User: The target is Protein FAM136A-like isoform X1, from Psyllidae: MGEAANQKINNAVMKIMVDIDKQFLRKMQADMHRCSVKCCENKDATMEGVQECLEVCSAPFMRAQKYLQMEFEQYQTRLQRCVLDCNDEIKDKMGVNPKQSDMDAYTRQFESCAEKCVDKHIALLPTLFQKIKKYLSDNSSY

The starting binder is a nanobody: QVQLVESGGGLVQVGGSLRLSCVVSGSSFSGGTIGWYRQAPGKRREMVADIFLLGFANYAGSVKGRFTISRDNAKKTSYLQMNNVKPEDTGVYYCRLDYLGDYWGQGTQVTVSS

Computed backbone of the complex, before any changes:
Amino acid sequence: MGEAANQKINNAVMKIMVDIDKQFLRKMQADMHRCSVKCCENKDATMEGVQECLEVCSAPFMRAQKYLQMEFEQYQTRLQRCVLDCNDEIKDKMGVNPKQSDMDAYTRQFESCAEKCVDKHIALLPTLFQKIKKYLSDNSSY
Amino acid sequence: QVQLVESGGGLVQVGGSLRLSCVVSGSSFSGGTIGWYRQAPGKRREMVADIFLLGFANYAGSVKGRFTISRDNAKKTSYLQMNNVKPEDTGVYYCRLDYLGDYWGQGTQVTVSS
Repeated sequence: MGEAANQKINNAVMKIMVDIDKQFLRKMQADMHRCSVKCCENKDATMEGVQECLEVCSAPFMRAQKYLQMEFEQYQTRLQRCVLDCNDEIKDKMGVNPKQSDMDAYTRQFESCAEKCVDKHIALLPTLFQKIKKYLSDNSSY
Repeated sequence: QVQLVESGGGLVQVGGSLRLSCVVSGSSFSGGTIGWYRQAPGKRREMVADIFLLGFANYAGSVKGRFTISRDNAKKTSYLQMNNVKPEDTGVYYCRLDYLGDYWGQGTQVTVSS
């Protein structure tokens, strides 16, 4: 039961990452490469000038990747706090020396609580996706 | 019940690489946070890395960029890839699972030699 919920949220996040790639990241990467070709074709530039040009070309794509990493790390941190709260709540019910006959029930209670965390965070994904789309639209230029 | 078994420790030269494994048996693996901790002689046990169900990892500053933690939920196994090791990485490495209790492995010794 816990494995199914984990797979569900992983699949939902992957779908969003694929959509971000198709709508933004591939285009930004292609733009970076076209920009870089022009840097190298400038026969009047110094070696240092070409390197500086290449760095400018890569900045929008690198900013986008860094932003995405930050947003998904924050999303995971929120989910982890939710699951850790479930863990703590059930551990409080178990006490110091829980009966082995009760362990299956405690496990089910924890997994039910964790499933609610997963469902809640899946429900946040459309909002997260809109936030990411706005940022990338506003910041896709060098 | 829940048991954690580390493996892959040993002697490694400075700048070398080593891969540690932690196999979890017993109850469910995928709902917990799995991590690696280390303890050098005379020092407190410190966190090295941990990883949660979406696969995003946290690292101690001293190992960031050199170590990589991963998990394989199907095999109930966590890996710690240690690259470009330094003498200060010497210690006993412990696997930890936080899942309705704190579970620790017995530890595996890593010794970095010049």

Where does it sit?

Advisor: On a largely helical surface. CDR1 lies by target Asn6 and Gln80, CDR2 around Gln76 and Leu79, and CDR3 by Asn87 and Phe110. Numbering is sequential along each chain, not an antibody scheme. Every structure, gain, loss and tie here is a computational estimate, not a measurement.

User: Is G31F likely to strengthen binding?

Advisor: Yes, the predicted gain is large. Gly31 in CDR1 only grazes target Val83 and Phe110, whereas phenylalanine rests against Gly2, Phe110, Glu111, Ala114 and Glu115. The ring probably fills space that glycine leaves empty. This becomes the parent, the design the next step builds on.

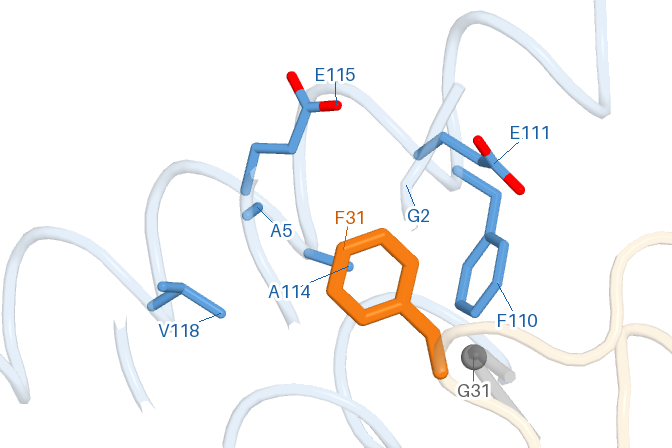
G31F, old side chain gray and new orange, with target residues including Phe110 and Ala114 in blue. Only one of the repeated predictions is pictured each time, with dashes for its possible hydrogen bonds; some don't hold up in repeat predictions, and the text doesn't count them.

User: Is F31Y/F52P/D98N an upgrade?

Advisor: No, a predicted downgrade, so the parent stays. Tyrosine loses target Glu115, proline loses Leu79 and Val83, and asparagine drops the hydrogen bond to Asn87. Reduced CDR2 packing may matter, but the effects cannot be separated.

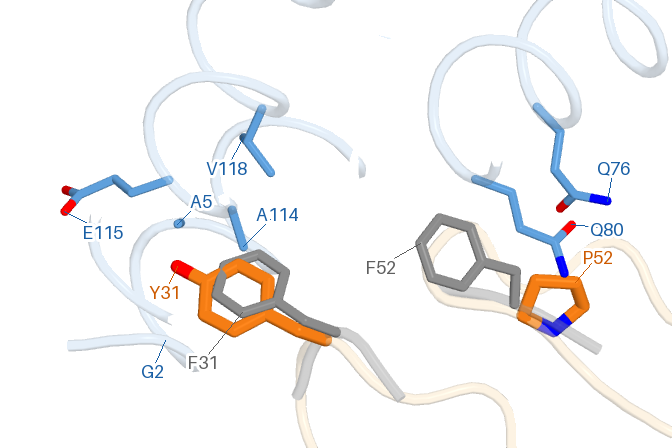
F31Y/F52P near target Gln76, Gln80, Ala114 and Glu115.

User: Does binding go down after F31D?

Advisor: Yes, it is predicted to fall sharply. Aspartate touches target Met1 and Phe110 but gives up the ring's other contacts. It also puts a negative charge near target Glu111, probably adding repulsion to the lost packing.

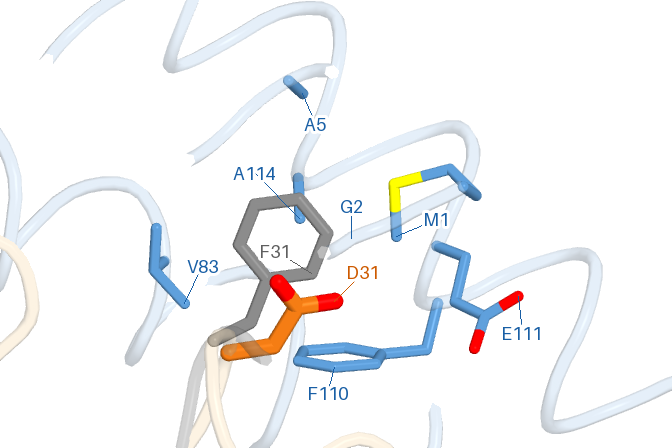
F31D near target Met1, Phe110 and Glu111.

User: Can G32A out-bind the parent?

Advisor: No, the prediction is a tie, and it is not kept. Neither residue makes lasting contact with the target from this CDR1 position, so the extra methyl seems merely tolerated.

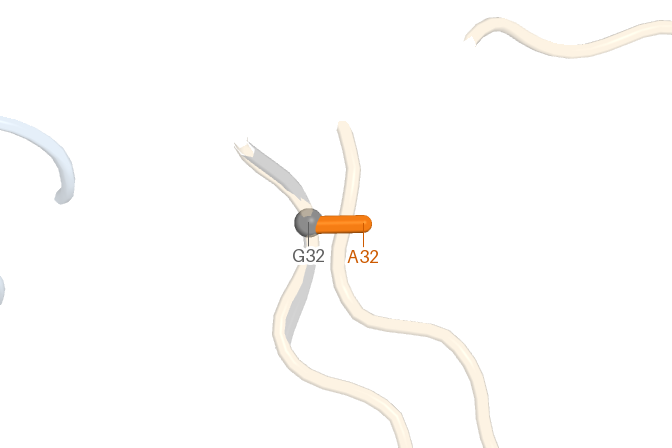
G32A, with no target residue close enough to draw.

User: Is L100T likely to strengthen binding?

Advisor: No, it is expected to weaken it greatly. Threonine keeps this CDR3 position's backbone hydrogen bond to target Asn87 and its contact with Phe110, but no longer reaches Ile90. That hydrophobic patch apparently needs a longer, nonpolar side chain.

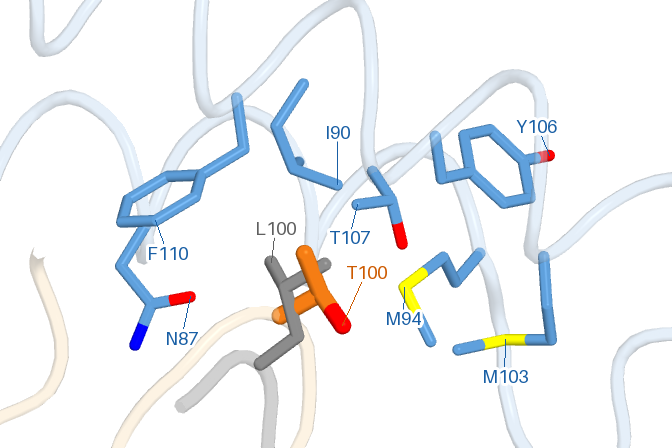
L100T near target Asn87, Ile90 and Phe110.

User: Is I34V/A57T/Y99I an upgrade?

Advisor: No, a computed downgrade. Binder positions 34 and 57 have no stable target contact before or after. Ile99 in CDR3 still meets target Phe110 but cannot make tyrosine's hydrogen bond to Glu111, and binder Thr33 loses its bond to target Gln80. No single mutation can be blamed.

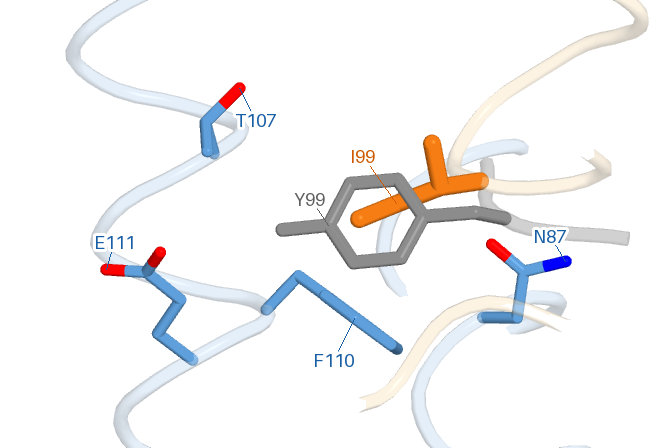
Y99I near target Phe110 and Glu111.

User: After F31G/L54F/D98Y, does binding drop?

Advisor: Yes, steeply, in the prediction. Binder Tyr98 gains contacts with target Leu84, Asp88 and Lys91, while binder Phe54 shifts away from target Tyr75 and Gln76 toward Val83 and Val118. Losing the ring at binder position 31 undoes the earlier gain and probably contributes.

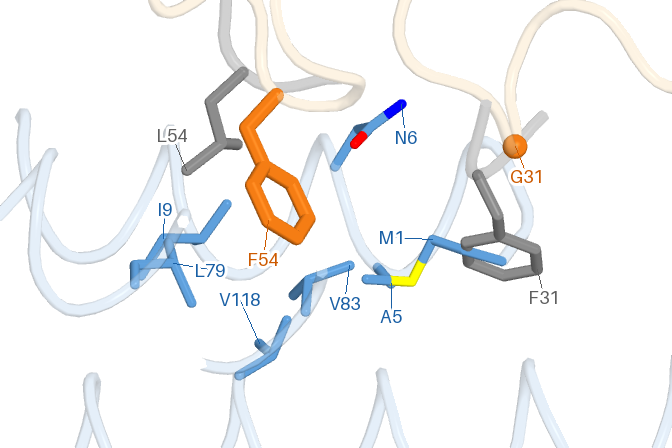
L54F/F31G near target Asn6, Ile9 and Leu79, with the old binder laid onto the new pose.

User: Can I34V alone out-bind the parent?

Advisor: No, they tie in the model, and binder Ile34 stays. Neither side chain holds a target contact, which suggests the loss with I34V/A57T/Y99I involves the other mutations.

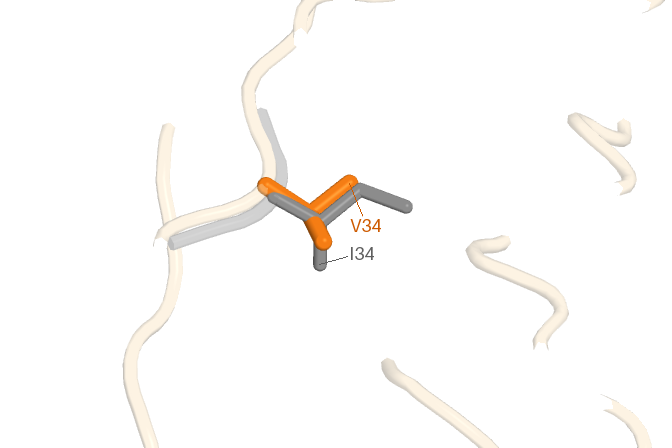
I34V, with no target residue near enough to show.

User: Is S30F/G32A/F52L likely to strengthen binding?

Advisor: Yes, a gain is predicted, making this the new parent. Binder Phe30 trades serine's contacts with target Gly2 and Glu3 for Asn6. Binder Leu52 keeps target Gln76 and Gln80 but releases Leu79 and Val83, and the alanine stays off the interface. Binder Phe31 now reaches target Val83 and Val118, and binder Leu53 forms a backbone hydrogen bond to target Gln80, so the loops may settle better as a group.

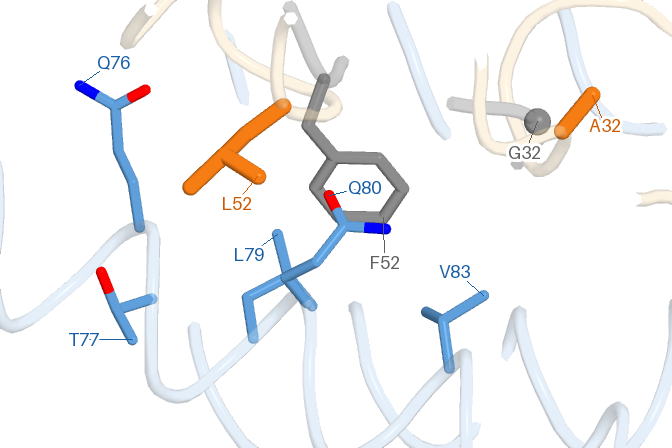
F52L/G32A with target Gln76, Leu79 and Gln80.

User: Is L54Y an upgrade?

Advisor: No, a large predicted downgrade. Leu54 in CDR2 nestles against target Ile9, Tyr75, Gln76 and Leu79. Tyrosine adds hydrogen bonds to target Asn6 and Asn10 but leaves Tyr75 and Leu79, and the neighbouring backbone loses its bonds to Gln76 and Gln80. The bulkier, more polar ring seems to dislodge the loop.

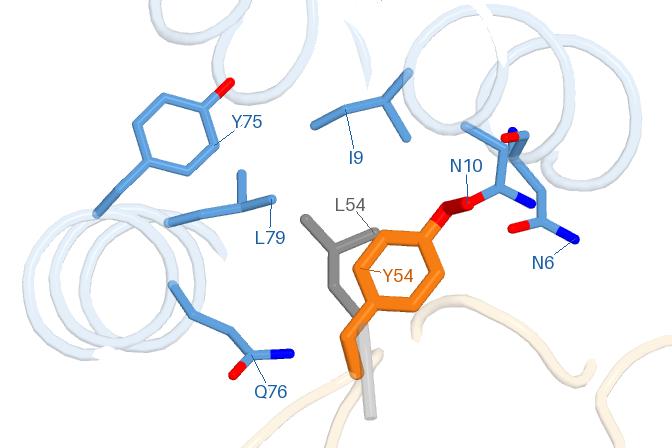
L54Y near target Asn6, Ile9, Asn10 and Gln76.

User: Does S28I/F30I/G101T lower binding?

Advisor: Yes, the predicted loss is large. In the parent, Ser28 hydrogen-bonds to target Glu111, Phe30 leans on target Asn6, and Gly101 brushes target Lys91. The variant cannot be placed reliably on the target, so its contacts offer no explanation.

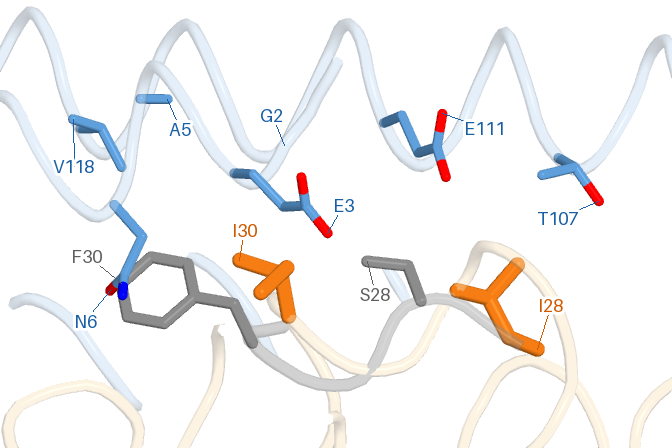
F30I/S28I with target Gly2, Asn6 and Glu111.

User: Can L54H out-bind the parent?

Advisor: No, it is predicted to fall far short. Histidine only skims target Asn6, Asn10 and Gln76, giving up leucine's packing against Ile9, Tyr75 and Leu79. CDR2 again loses backbone hydrogen bonds. As with tyrosine, a polar ring appears to suit this largely nonpolar spot poorly.

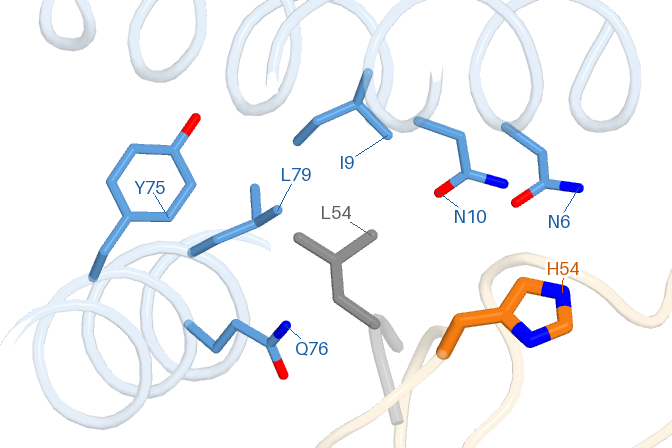
L54H near target Ile9, Tyr75, Gln76 and Leu79.

User: Is F30D/F56R/G101R likely to strengthen binding?

Advisor: No, weaker binding is expected. Binder Arg56 swaps packing against target Glu73 for a hydrogen bond to Thr77, and binder Arg101 reaches target Met103. However, the aspartate sits near the like charge of target Glu3, and binder Phe31 loses target Val83 and Val118. Either could offset the new contacts.

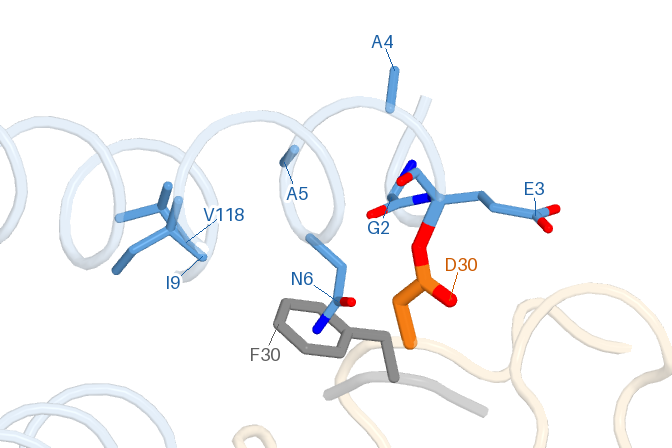
F30D near target Gly2, Glu3 and Asn6.

User: Is L52F/L53I/A57T an upgrade?

Advisor: No, it is modelled as a downgrade. Phenylalanine loses target Gln76, isoleucine keeps Leu79 but stops packing against Gln80 and Val83, and threonine makes no lasting contact. Binder Gly55 also loses its backbone bond to target Gln76. Together, the mutations seem to loosen CDR2.

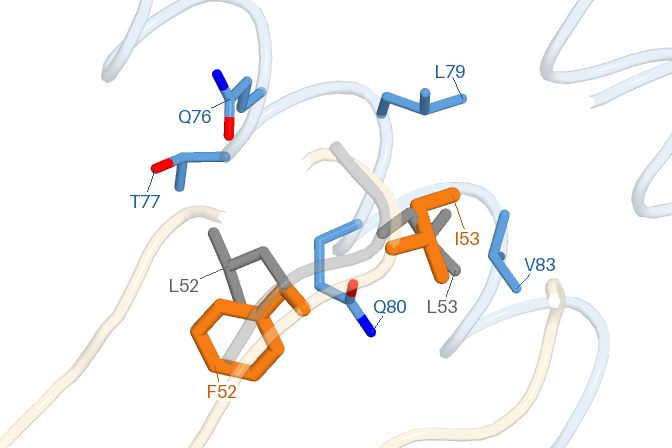
L53I/L52F near target Gln76, Leu79, Gln80 and Val83.

User: Does binding go down with T33I/F56K/Y99I?

Advisor: No, it is predicted to go up, and this becomes the parent. Binder Ile33 replaces a hydrogen bond to target Gln80 with packing against Gln80 and Leu84. Lysine preserves the contacts with target Glu73 and Gln76, while binder Ile99 keeps target Phe110 but loses Thr107 and Glu111. Binder Phe31 gains a backbone bond to target Gln80. The added nonpolar contact at position 33 may help, though no step isolates it.

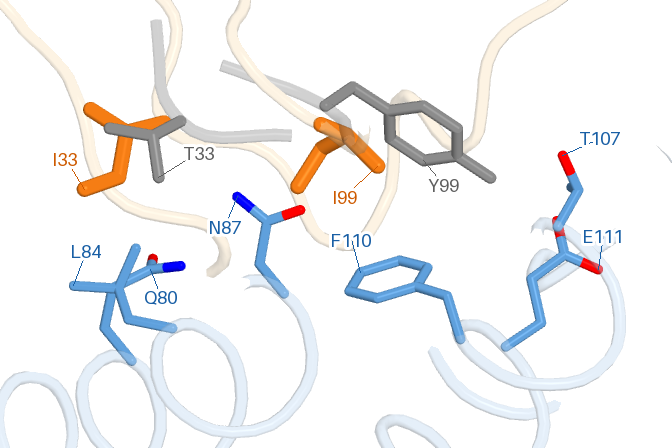
Y99I/T33I near target Gln80, Leu84 and Phe110.

User: Can F30P out-bind the parent?

Advisor: No, it is a computed tie, so binder Phe30 stays. Proline touches the same target residues, Gly2, Glu3 and Asn6, and adds a backbone hydrogen bond to Asn6. An aromatic ring appears unnecessary here.

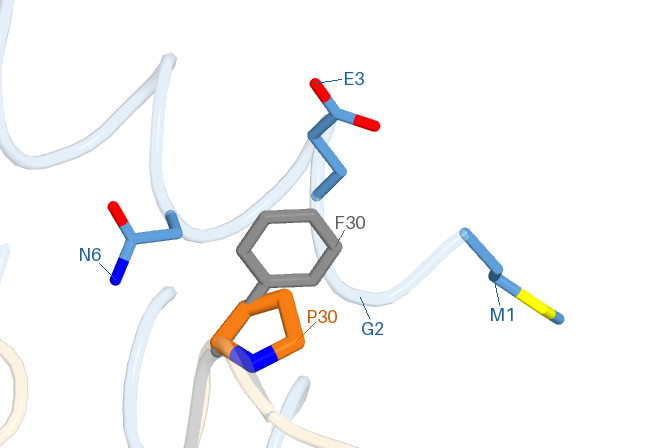
F30P near target Gly2, Glu3 and Asn6.

User: Is F31V likely to strengthen binding?

Advisor: No, it is predicted to weaken it substantially. Valine retains target Phe110 and Ala114 but loses Gly2, Ala5, Glu111 and the backbone bond to Gln80. Being hydrophobic seems insufficient without the ring's reach.

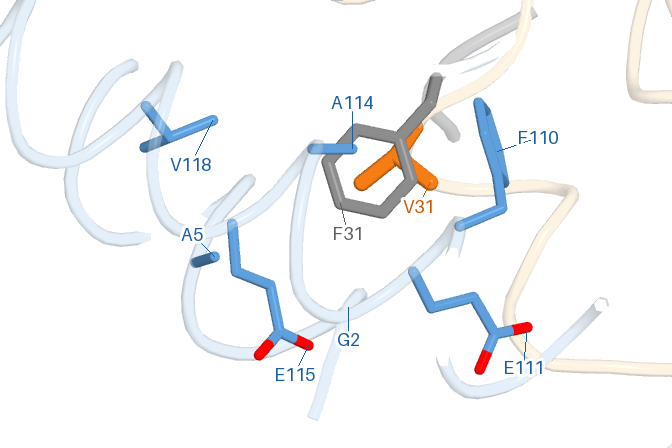
F31V near target Gly2, Ala5, Phe110 and Ala114.

User: Is I33V/L52N/L100Q an upgrade?

Advisor: No, a severe predicted downgrade. The parent's Ile33 and Leu52 meet target Gln80, and its Leu100 lies against target Ile90, Met94, Tyr106, Thr107 and Phe110. The variant's placement is too uncertain to give new contacts. A penalty for polar glutamine would agree with L100T, but the other mutations may contribute.

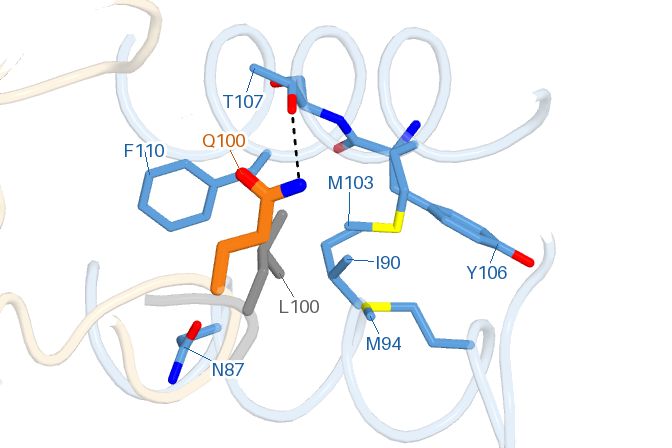
L100Q with target Ile90, Met94, Tyr106 and Phe110.

User: Which design comes out best overall?

Advisor: The one carrying S30F/G31F/G32A/T33I/F52L/F56K/Y99I. It is predicted to bind far better than the start, with a confidently modelled interface.

Its sequence is: QVQLVESGGGLVQVGGSLRLSCVVSGSSFFFAIIGWYRQAPGKRREMVADILLLGKANYAGSVKGRFTISRDNAKKTSYLQMNNVKPEDTGVYYCRLDILGDYWGQGTQVTVSS

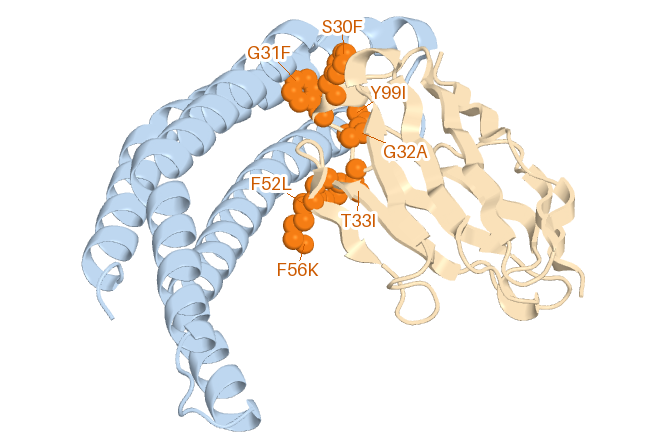
The final complex, target pale blue and binder pale orange, with side chains that differ from the start as orange spheres.

User: What does this target want from a binder?

Advisor: The predictions favor three hydrophobic anchors on the binder: an aromatic Phe31 against target Phe110 and Ala114, an aliphatic Leu54 against target Ile9 and Leu79, and Leu100 in the patch around target Ile90 and Phe110. They also favor keeping the backbone hydrogen bonds from CDR2 to target Gln76 and Gln80. Binder Ile33 and Leu52 fit, though their support comes only from combined mutations, while positions 30, 32 and 34 tolerate some change.

They disfavor small or acidic residues at binder position 31, polar rings at 54 and polar side chains at 100. Acidic groups near target Glu111, and possibly Glu3, look best avoided, as do new hydrogen bonds that come at the cost of an anchor's packing.